The target is a YcfA family protein with this sequence: MTKLPNLSGHELARALRRLGYEEDHRTGSHIILRQAASPHRRLTVPDHKEIAKGTLRAVIRQAGLTVEELLGLLE

The starting binder is an antibody Fv: VH: QVQLVQSGAEVKKPGSSVKVSCKSSGGSSSRFVISWVRQAPGQGLDWMGGILPSRNLTAYAQKFQGRVTISADIFSNTAYMELNSLTSEDTAVYFCARPGFEGFGSGMAVWGQGTTVTVSS VL: QSALTQPPAVSGTPGQRVTISCSGSDSNFGRLGVNWYQQFPGTAPKLLIYSNNNRPSVVPDRFSGSKSGTSASLAISGLQSEDEAEYYCAARDTFLSRSVFGGGTQLTVL

Predicted structure:
């Protein structure tokens, strides 16, 4: 099983741009991402310097990613 | 455990193209990045490009941009690398590679056996 | 992209410890760090070290890696004749496993 990376919210949001997510707005300490094309998903990413492991897994699942896919998307 | 099995050796004339295949067995590679690396005789390793098949995302090294096409067929669990406009300087062993299952950031833990491409007149 | 610099050759005698250096730049030692590969003539490279200092279970513990700033090092302790090979460092840009390889270091066991 591939272990999760240590990521900031900005790094995760940048990786998700490869799947068509763009920052829609921010609310408090969160970045709200919206996918411009089908299926038009929305994701909420904490704007933290290091995202908690459980939160990162939840975002990955909501995006329909595996950890291996996420690793290929990181910049 | 996954293995990468590449197509056989090729002898090509200058100006032609080659397409090398890389079939995964023992597990799906569709959600892993497949990389292509070549090595000219007596030379080092040279990254050509990669693909994430599940997302159909590709990237290419600048030196091969415009001449290389990397693709994948998820149904057959096979990735392909096609190099066009061959010259004698493209004579090399071409490898495919992917991450393993063991650890974060393992890079190129699983390698194909290599495909020798010889370009001569 | 910045190239990685390795000495073209190093040598040692059986039982000794040798190190192979790899010099990079601030940007090419990215999120996934430095990997090391061993290659024997006529074969595919073999992953020895990933993410600076992690060793796959099949790799003997006499191989170790380290990184400090823009420098990385592979150390081989208890040198054996079968360690005679070419060694490559690689820094990995994470997007689609984009990699920059060092030029390789030929290790000779005297």
């Amino acid at each position: 099983m591939t272990k999760l990376p240590n990521l900031s919210g900005h790094e995760l949001a940048r990786a998700l741009r490869r799947l068509g997510y763009e920052e829609d707005h921010r609310t408090g300490s969160h970045i709200i991402l919206r996918q411009a094309a089908s299926p038009h998903r929305r994701l909420t990413v904490p704007d933290h310097k290091e995202i908690a492991k459980g939160t990162l897994r939840a975002v990955i699942r909501q995006a329909g990613l595996t950890v291996e896919e996420l690793l290929g998307l990181l910049e | 455990q996954v293995q990468l099995v590449q197509s056989g050796a090729e002898v090509k004339k200058p100006g032609s193209s080659v397409k090398v295949s890389c079939k995964s067995s023992g597990g799906s590679s569709s959600r892993f990045v497949i990389s292509w690396v070549r090595q000219a005789p007596g030379q080092g390793l040279d990254w050509m490009g990669g693909i994430l098949p599940s997302r159909n995302l590709t990237a290419y090294a600048q030196k091969f941009q415009g001449r290389v096409t990397i693709s994948a067929d998820i149904f057959s669990n096979t990735a392909y690398m096609e190099l066009n406009s061959l010259t004698s300087e493209d004579t090399a062993v071409y490898f495919c590679a992917r991450p393993g299952f063991e650890g974060f950031g393992s890079g190129m833990a699983v390698w194909g056996q290599g495909t020798t491409v010889t370009v001569s007149s | 992209q910045s190239a990685l610099t390795q000495p073209p050759a190093v040598s040692g005698t059986p039982g000794q410890r040798v190190t192979i250096s790899c010099s990079g730049s601030d940007s090419n030692f990215g999120r996934l760090g430095v990997n090391w590969y061993q290659q024997f003539p006529g074969t595919a490279p073999k992953l020895l070290i990933y993410s600076n200092n992690n060793r796959p279970s099949v790799v003997p513990d006499r191989f170790s890696g380290s990184k400090s700033g823009t420098s990385a090092s592979l150390a081989i302790s208890g040198l054996q004749s079968e360690d005679e090979a070419e060694y490559y460092c690689a820094a990995r840009d994470t997007f689609l496993s984009r990699s920059v390889f060092g030029g390789g270091t030929q290790l000779t066991v005297l």

The site combines acidic helix residues (Glu11, Glu68, Glu69), nonpolar side chains (Leu19, Leu71, Leu73) and backbone running toward the C-terminal Glu75. Antibody residues are labelled HC (heavy chain) or LC (light chain) and numbered sequentially along each chain; unlabelled residues are the target's. Initially, HC Arg31, HC Ser54 and HC Arg55 converge on Glu69, while LC Arg31 pairs with Glu11. All structures here are models, so every effect on binding is a prediction, not a measurement.

The first candidate makes two CDR-L3 edits, LC Asp93 to Pro and LC Phe95 to Trp. The aspartate grazes Glu75; the phenylalanine rests against Arg18 and Leu73 and shares a backbone hydrogen bond with Leu74. Predicted affinity rises, making this the current lead. Tryptophan keeps the packing, though not the hydrogen bond, and proline still grazes Glu75. Either the larger ring or the removal of an acid near Glu75 could be responsible.

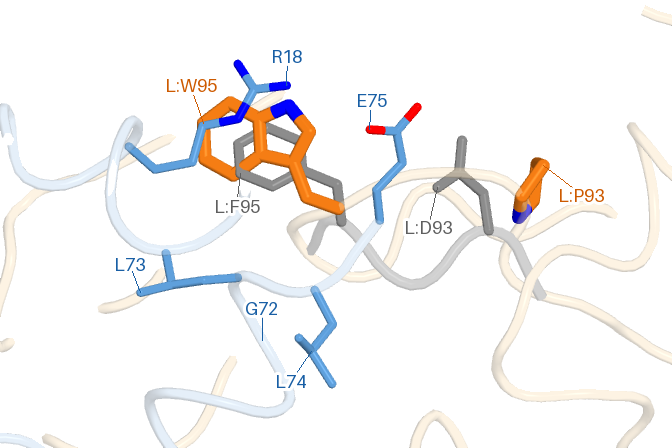
LC Phe95 to Trp and LC Asp93 to Pro near Arg18, Leu73 and Glu75, with old side chains gray, new ones orange and target residues blue. Throughout, dashed lines are the polar contacts of just the one model drawn; a bond that most other predictions lack is treated as absent in the text.

Next come HC Val33 to Gln, LC Asn54 to Tyr and LC Trp95 to Glu. The first two residues lightly touch Gly72 and Lys3, respectively, while the tryptophan covers Arg18 and Leu73. Predicted affinity falls sharply. No reliable binding arrangement emerges, and losing the aromatic ring is a plausible but unisolated cause.

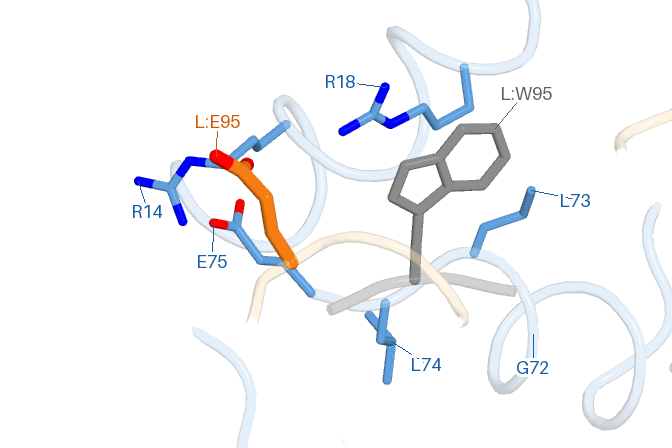
LC Trp95 to Glu, overlaid on the earlier pose near Arg18 and Leu73.

Another candidate pairs HC Phe101 to Tyr with LC Arg31 to Asn. The phenylalanine skims Thr2 and Glu68; the arginine bonds to the Asn6 backbone, forms a salt bridge with Glu11 and lies against Glu75. This is a much poorer predicted binder, with no dependable pose. Short, neutral asparagine cannot make the salt bridge, although the tyrosine may also contribute.

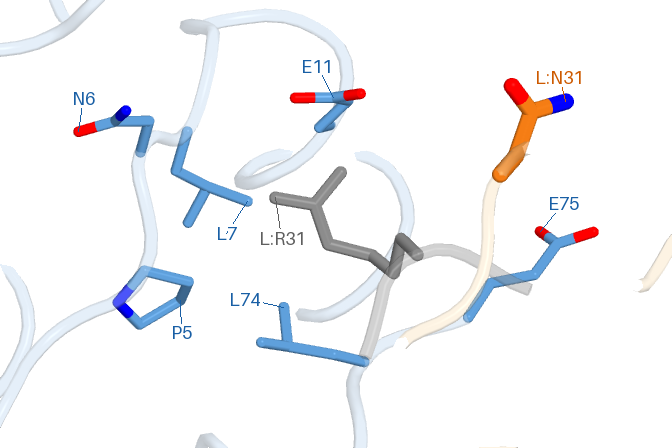
LC Arg31 to Asn, overlaid on the earlier pose near Asn6, Glu11 and Glu75.

LC Arg31 to Lys and LC Trp95 to Asp revisit the residues facing Glu11 and the Arg18–Leu73 patch, respectively. The candidate ranks worse. Lysine preserves the salt bridge but loses Asn6 and Glu75, aspartate makes no lasting contact, and CDR-L3 loses backbone hydrogen bonds to Leu71 and Gly72. New CDR-H2 contacts with Arg18 apparently cannot compensate.

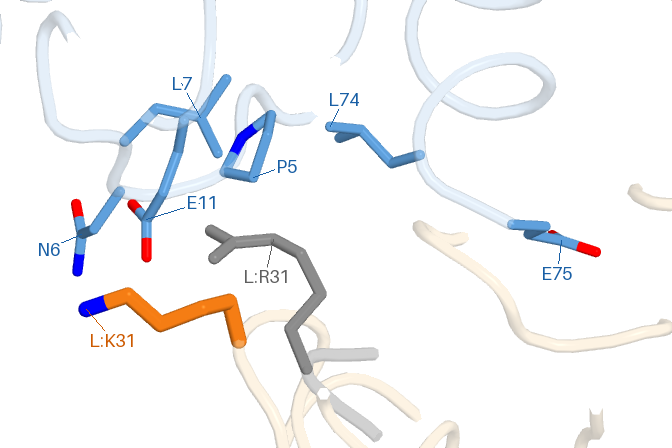
LC Arg31 to Lys among Asn6, Glu11 and Glu75.

LC Pro93 to Lys alone replaces a residue that just brushes Glu75. Predicted affinity is much higher, and this becomes the current lead. The lysine has no steady target contact, but other residues adjust: LC Arg92 bonds to the Gly72 backbone, HC Val33 settles against Gly72, and LC Arg31 trades Asn6 and Glu11 for the Glu75 backbone. The benefit is probably indirect, through a less constrained loop or added positive charge near an acidic surface.

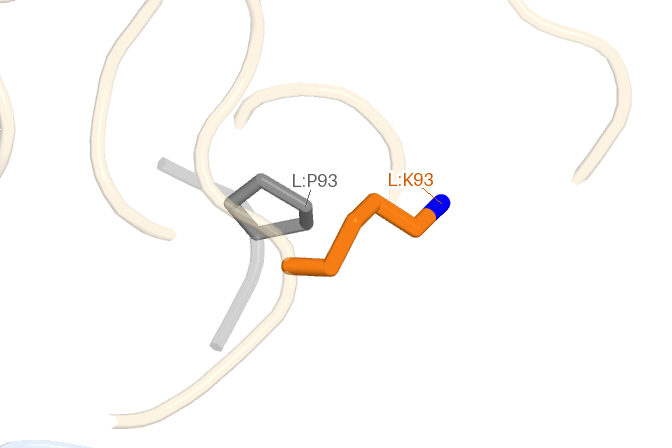
LC Pro93 to Lys, with no target residue close enough to draw.

HC Leu57 to Asp changes a CDR-H2 residue in light contact with Arg18, Leu19 and Leu73. The predicted effect is strongly negative. The antibody adopts a different pose, where aspartate holds no consistent contact. Even with an arginine nearby, this leucine-rich edge probably suits a nonpolar group better than a carboxylate.

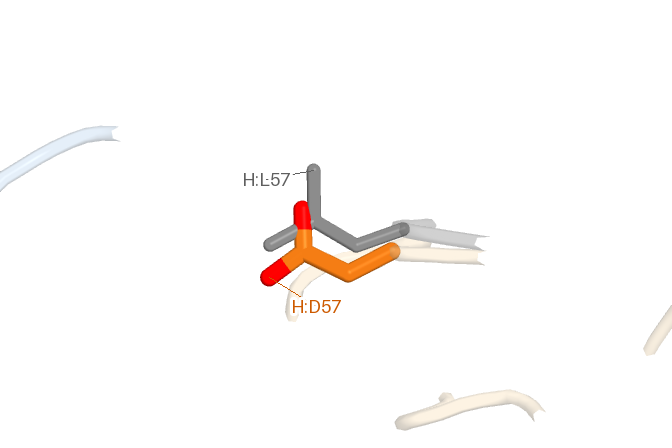
HC Leu57 to Asp, with the old binder overlaid on the new pose and no target residue close enough to draw.

The following candidate combines HC Leu52 to Ile, HC Arg55 to His and LC Leu96 to Ala. HC Leu52 sits against Glu69 and Leu73, and LC Leu96 shares a backbone bond with Gly72. HC Arg55 touches Leu19, bonds to the Gly64 backbone and pairs with Glu69. The candidate ranks far worse and cannot be placed with confidence. Histidine lacks arginine's reach and dependable charge, but either leucine edit could also matter.

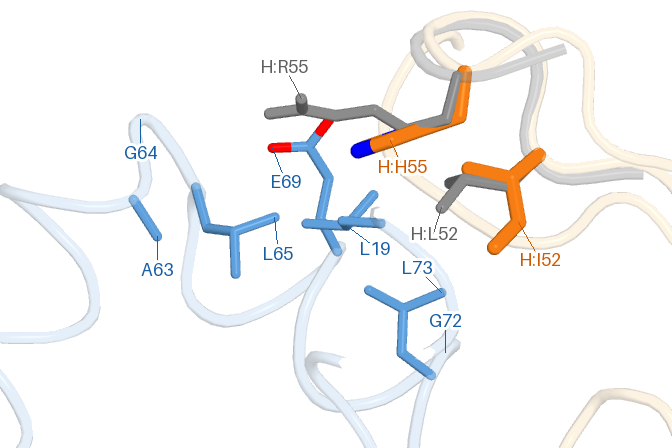
HC Arg55 to His and HC Leu52 to Ile, overlaid on the earlier pose near Leu19, Gly64, Glu69 and Leu73.

HC Phe101 to Leu and HC Gly103 to Glu, both at CDR-H3 positions that skim the target's N-terminus, accompany LC Leu32 to Arg, where leucine leans on Glu75. The result is a better predicted binder and takes over as the current lead. The new arginine forms a salt bridge with Glu11 and bonds to the Glu75 backbone. Neither new HC residue makes steady contact, though HC Phe104 gains packing on Thr2. Restoring a partner for Glu11 is the likeliest explanation, but the arginine is not tested alone.

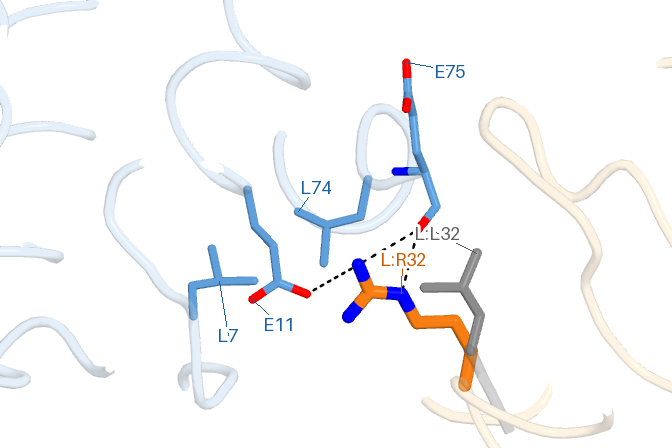
LC Leu32 to Arg beside Glu11 and Glu75.

HC Phe32 to Lys and LC Arg32 to Asn replace a ring resting on Glu68 and the arginine linking Glu11 with Glu75. Predicted affinity falls steeply. The pose is uncertain; lost ring packing, the lost salt bridge or both may be the cause.

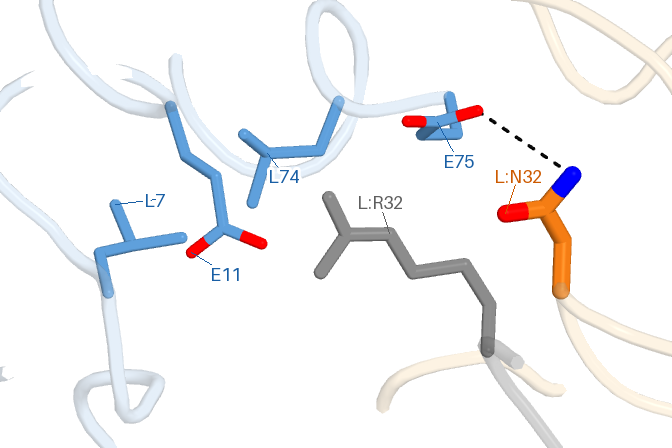
LC Arg32 to Asn near Glu11 and Glu75.

In CDR-H1, HC Phe32 to Arg and HC Val33 to Ala alter the residues lying against Glu68 and Gly72. Predicted affinity is much lower. The pose shifts: arginine touches Glu68 and Leu71 and pairs with Glu75, which alanine barely reaches. Meanwhile HC Leu52 and HC Ser54 lose Glu69, suggesting that the new salt bridge does not repay the disturbance to established contacts.

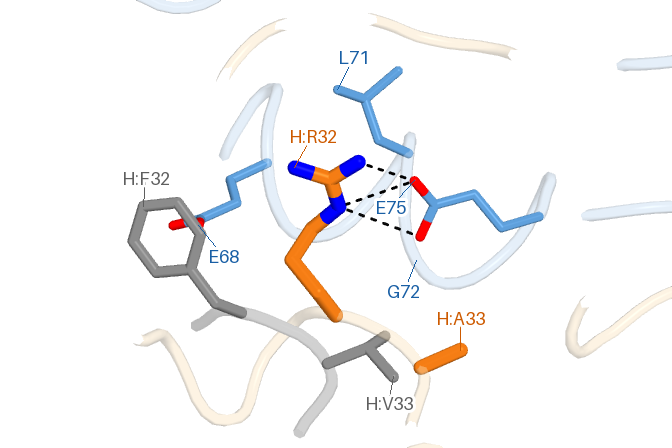
HC Phe32 to Arg and HC Val33 to Ala near Glu68, Leu71, Gly72 and Glu75.

The next edits are HC Arg55 to Gly, HC Phe104 to His and LC Arg32 to Glu. The arginines pair with Glu69 and Glu11, respectively, and the phenylalanine nestles against Thr2, Glu68 and Leu71. The candidate ranks far worse, without a credible pose. Each edit could contribute: glycine removes a salt bridge, histidine makes the ring more polar, and glutamate would face another acid.

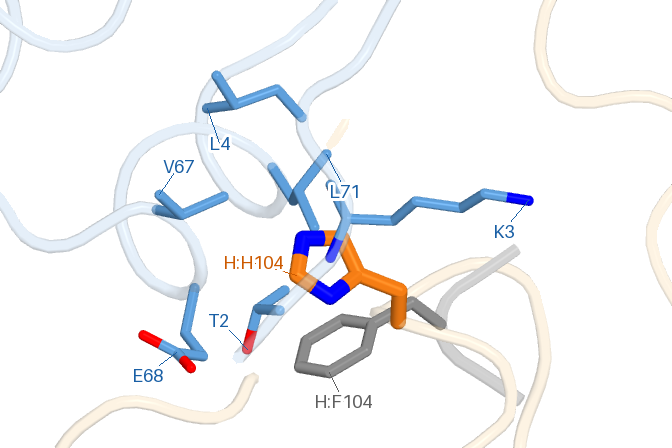
HC Phe104 to His, overlaid on the earlier pose near Thr2, Glu68 and Leu71.

HC Leu52 to Tyr enlarges the residue against Glu69 and Leu73, while LC Arg92 to Pro replaces one bonded to the backbone of Leu71, Gly72 and Leu74. Predicted affinity falls a long way, and no trustworthy complex forms. Proline cannot donate those hydrogen bonds, and tyrosine may crowd its site.

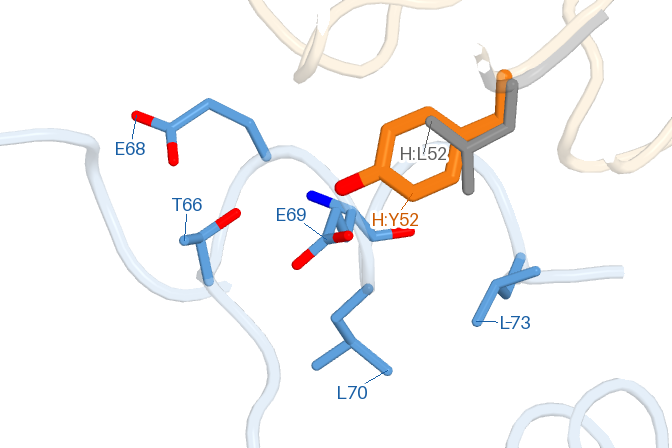
HC Leu52 to Tyr, overlaid on the earlier pose near Glu69 and Leu73.

LC Leu96 to Val changes a residue that meets Gly72 through its backbone. It yields a far poorer predicted binder. That bond survives, but HC Phe104 loses Thr2 and Leu71, and LC Arg31 loses Glu75. The local contacts do not explain this; leucine may help shape the loop in a way shorter side chains cannot.

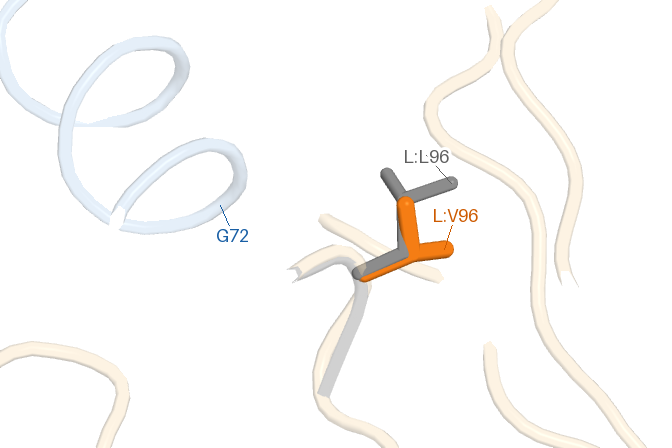
LC Leu96 to Val beside Gly72.

HC Leu52 to Ala trims the side chain packed against Glu69 and Leu73. The predicted effect is large and negative, leaving no well-defined pose. This single edit implicates the position directly. With isoleucine and tyrosine also appearing in much poorer candidates, leucine's particular size and shape seem to matter.

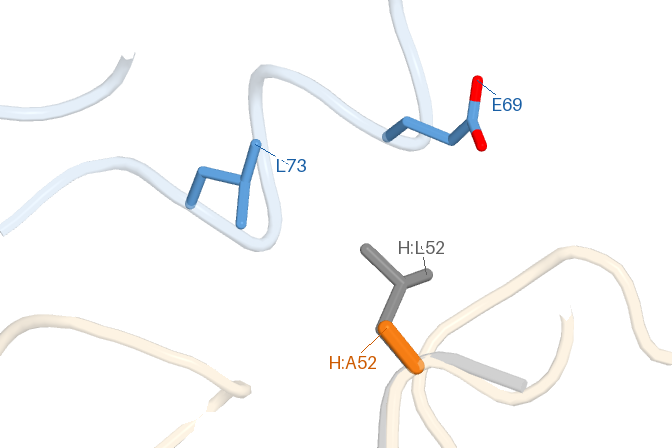
HC Leu52 to Ala, overlaid on the earlier pose near Glu69 and Leu73.

Another candidate brings together HC Arg31 to Lys, HC Phe32 to Leu and LC Ser97 to Lys. The arginine touches Thr66 and pairs with Glu69, the phenylalanine rests on Glu68, and the serine has no regular contact. Predicted affinity is lower. Both HC replacements retain their packing, but the salt bridge disappears. LC Lys97 only grazes Leu71 and Gly72, while other contacts with Gly72 and Leu74 are lost. Keeping the charge at HC 31 may not be enough without arginine's geometry.

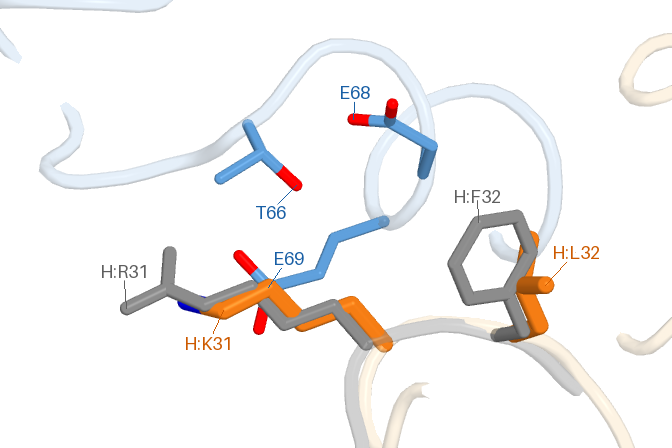
HC Arg31 to Lys and HC Phe32 to Leu near Thr66, Glu68 and Glu69.

The best design overall is the current lead: VH: QVQLVQSGAEVKKPGSSVKVSCKSSGGSSSRFVISWVRQAPGQGLDWMGGILPSRNLTAYAQKFQGRVTISADIFSNTAYMELNSLTSEDTAVYFCARPGLEEFGSGMAVWGQGTTVTVSS VL: QSALTQPPAVSGTPGQRVTISCSGSDSNFGRRGVNWYQQFPGTAPKLLIYSNNNRPSVVPDRFSGSKSGTSASLAISGLQSEDEAEYYCAARKTWLSRSVFGGGTQLTVL

It carries HC Phe101 to Leu, HC Gly103 to Glu, LC Leu32 to Arg, LC Asp93 to Lys and LC Phe95 to Trp. Its modelled interface is confident, and its predicted affinity is far higher than at the start.

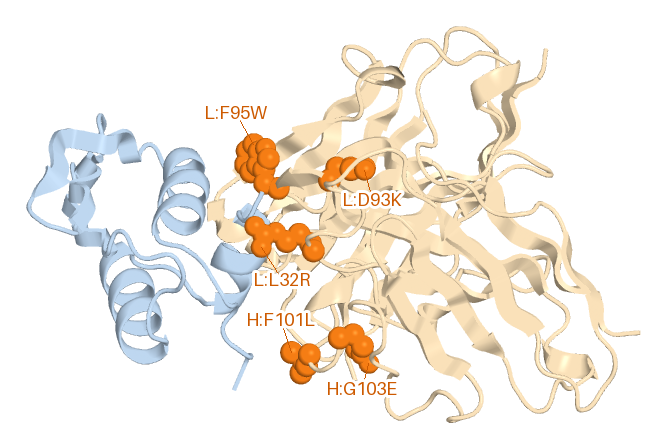
The final complex, with the target pale blue, the binder pale orange and side chains that differ from the start as orange spheres.

For this target, the predictions favor arginines at HC 31 and HC 55, with HC Ser54, around Glu69, and another at LC 32 for Glu11. LC Arg31 and LC Arg92 supply hydrogen bonds to the C-terminal backbone, with lysine preferred over proline at LC 93. Packing calls for leucine at HC 52, valine at HC 33 and aromatic rings at HC 32, HC 104 and LC 95, though only HC 52 is tested alone. HC Leu57 and LC Leu96 are worth keeping despite their sparse contacts. The models argue against acids at HC 57, LC 32 or LC 95, shortening the key arginines or leucines, and gaining a salt bridge at the expense of the contacts around Glu69.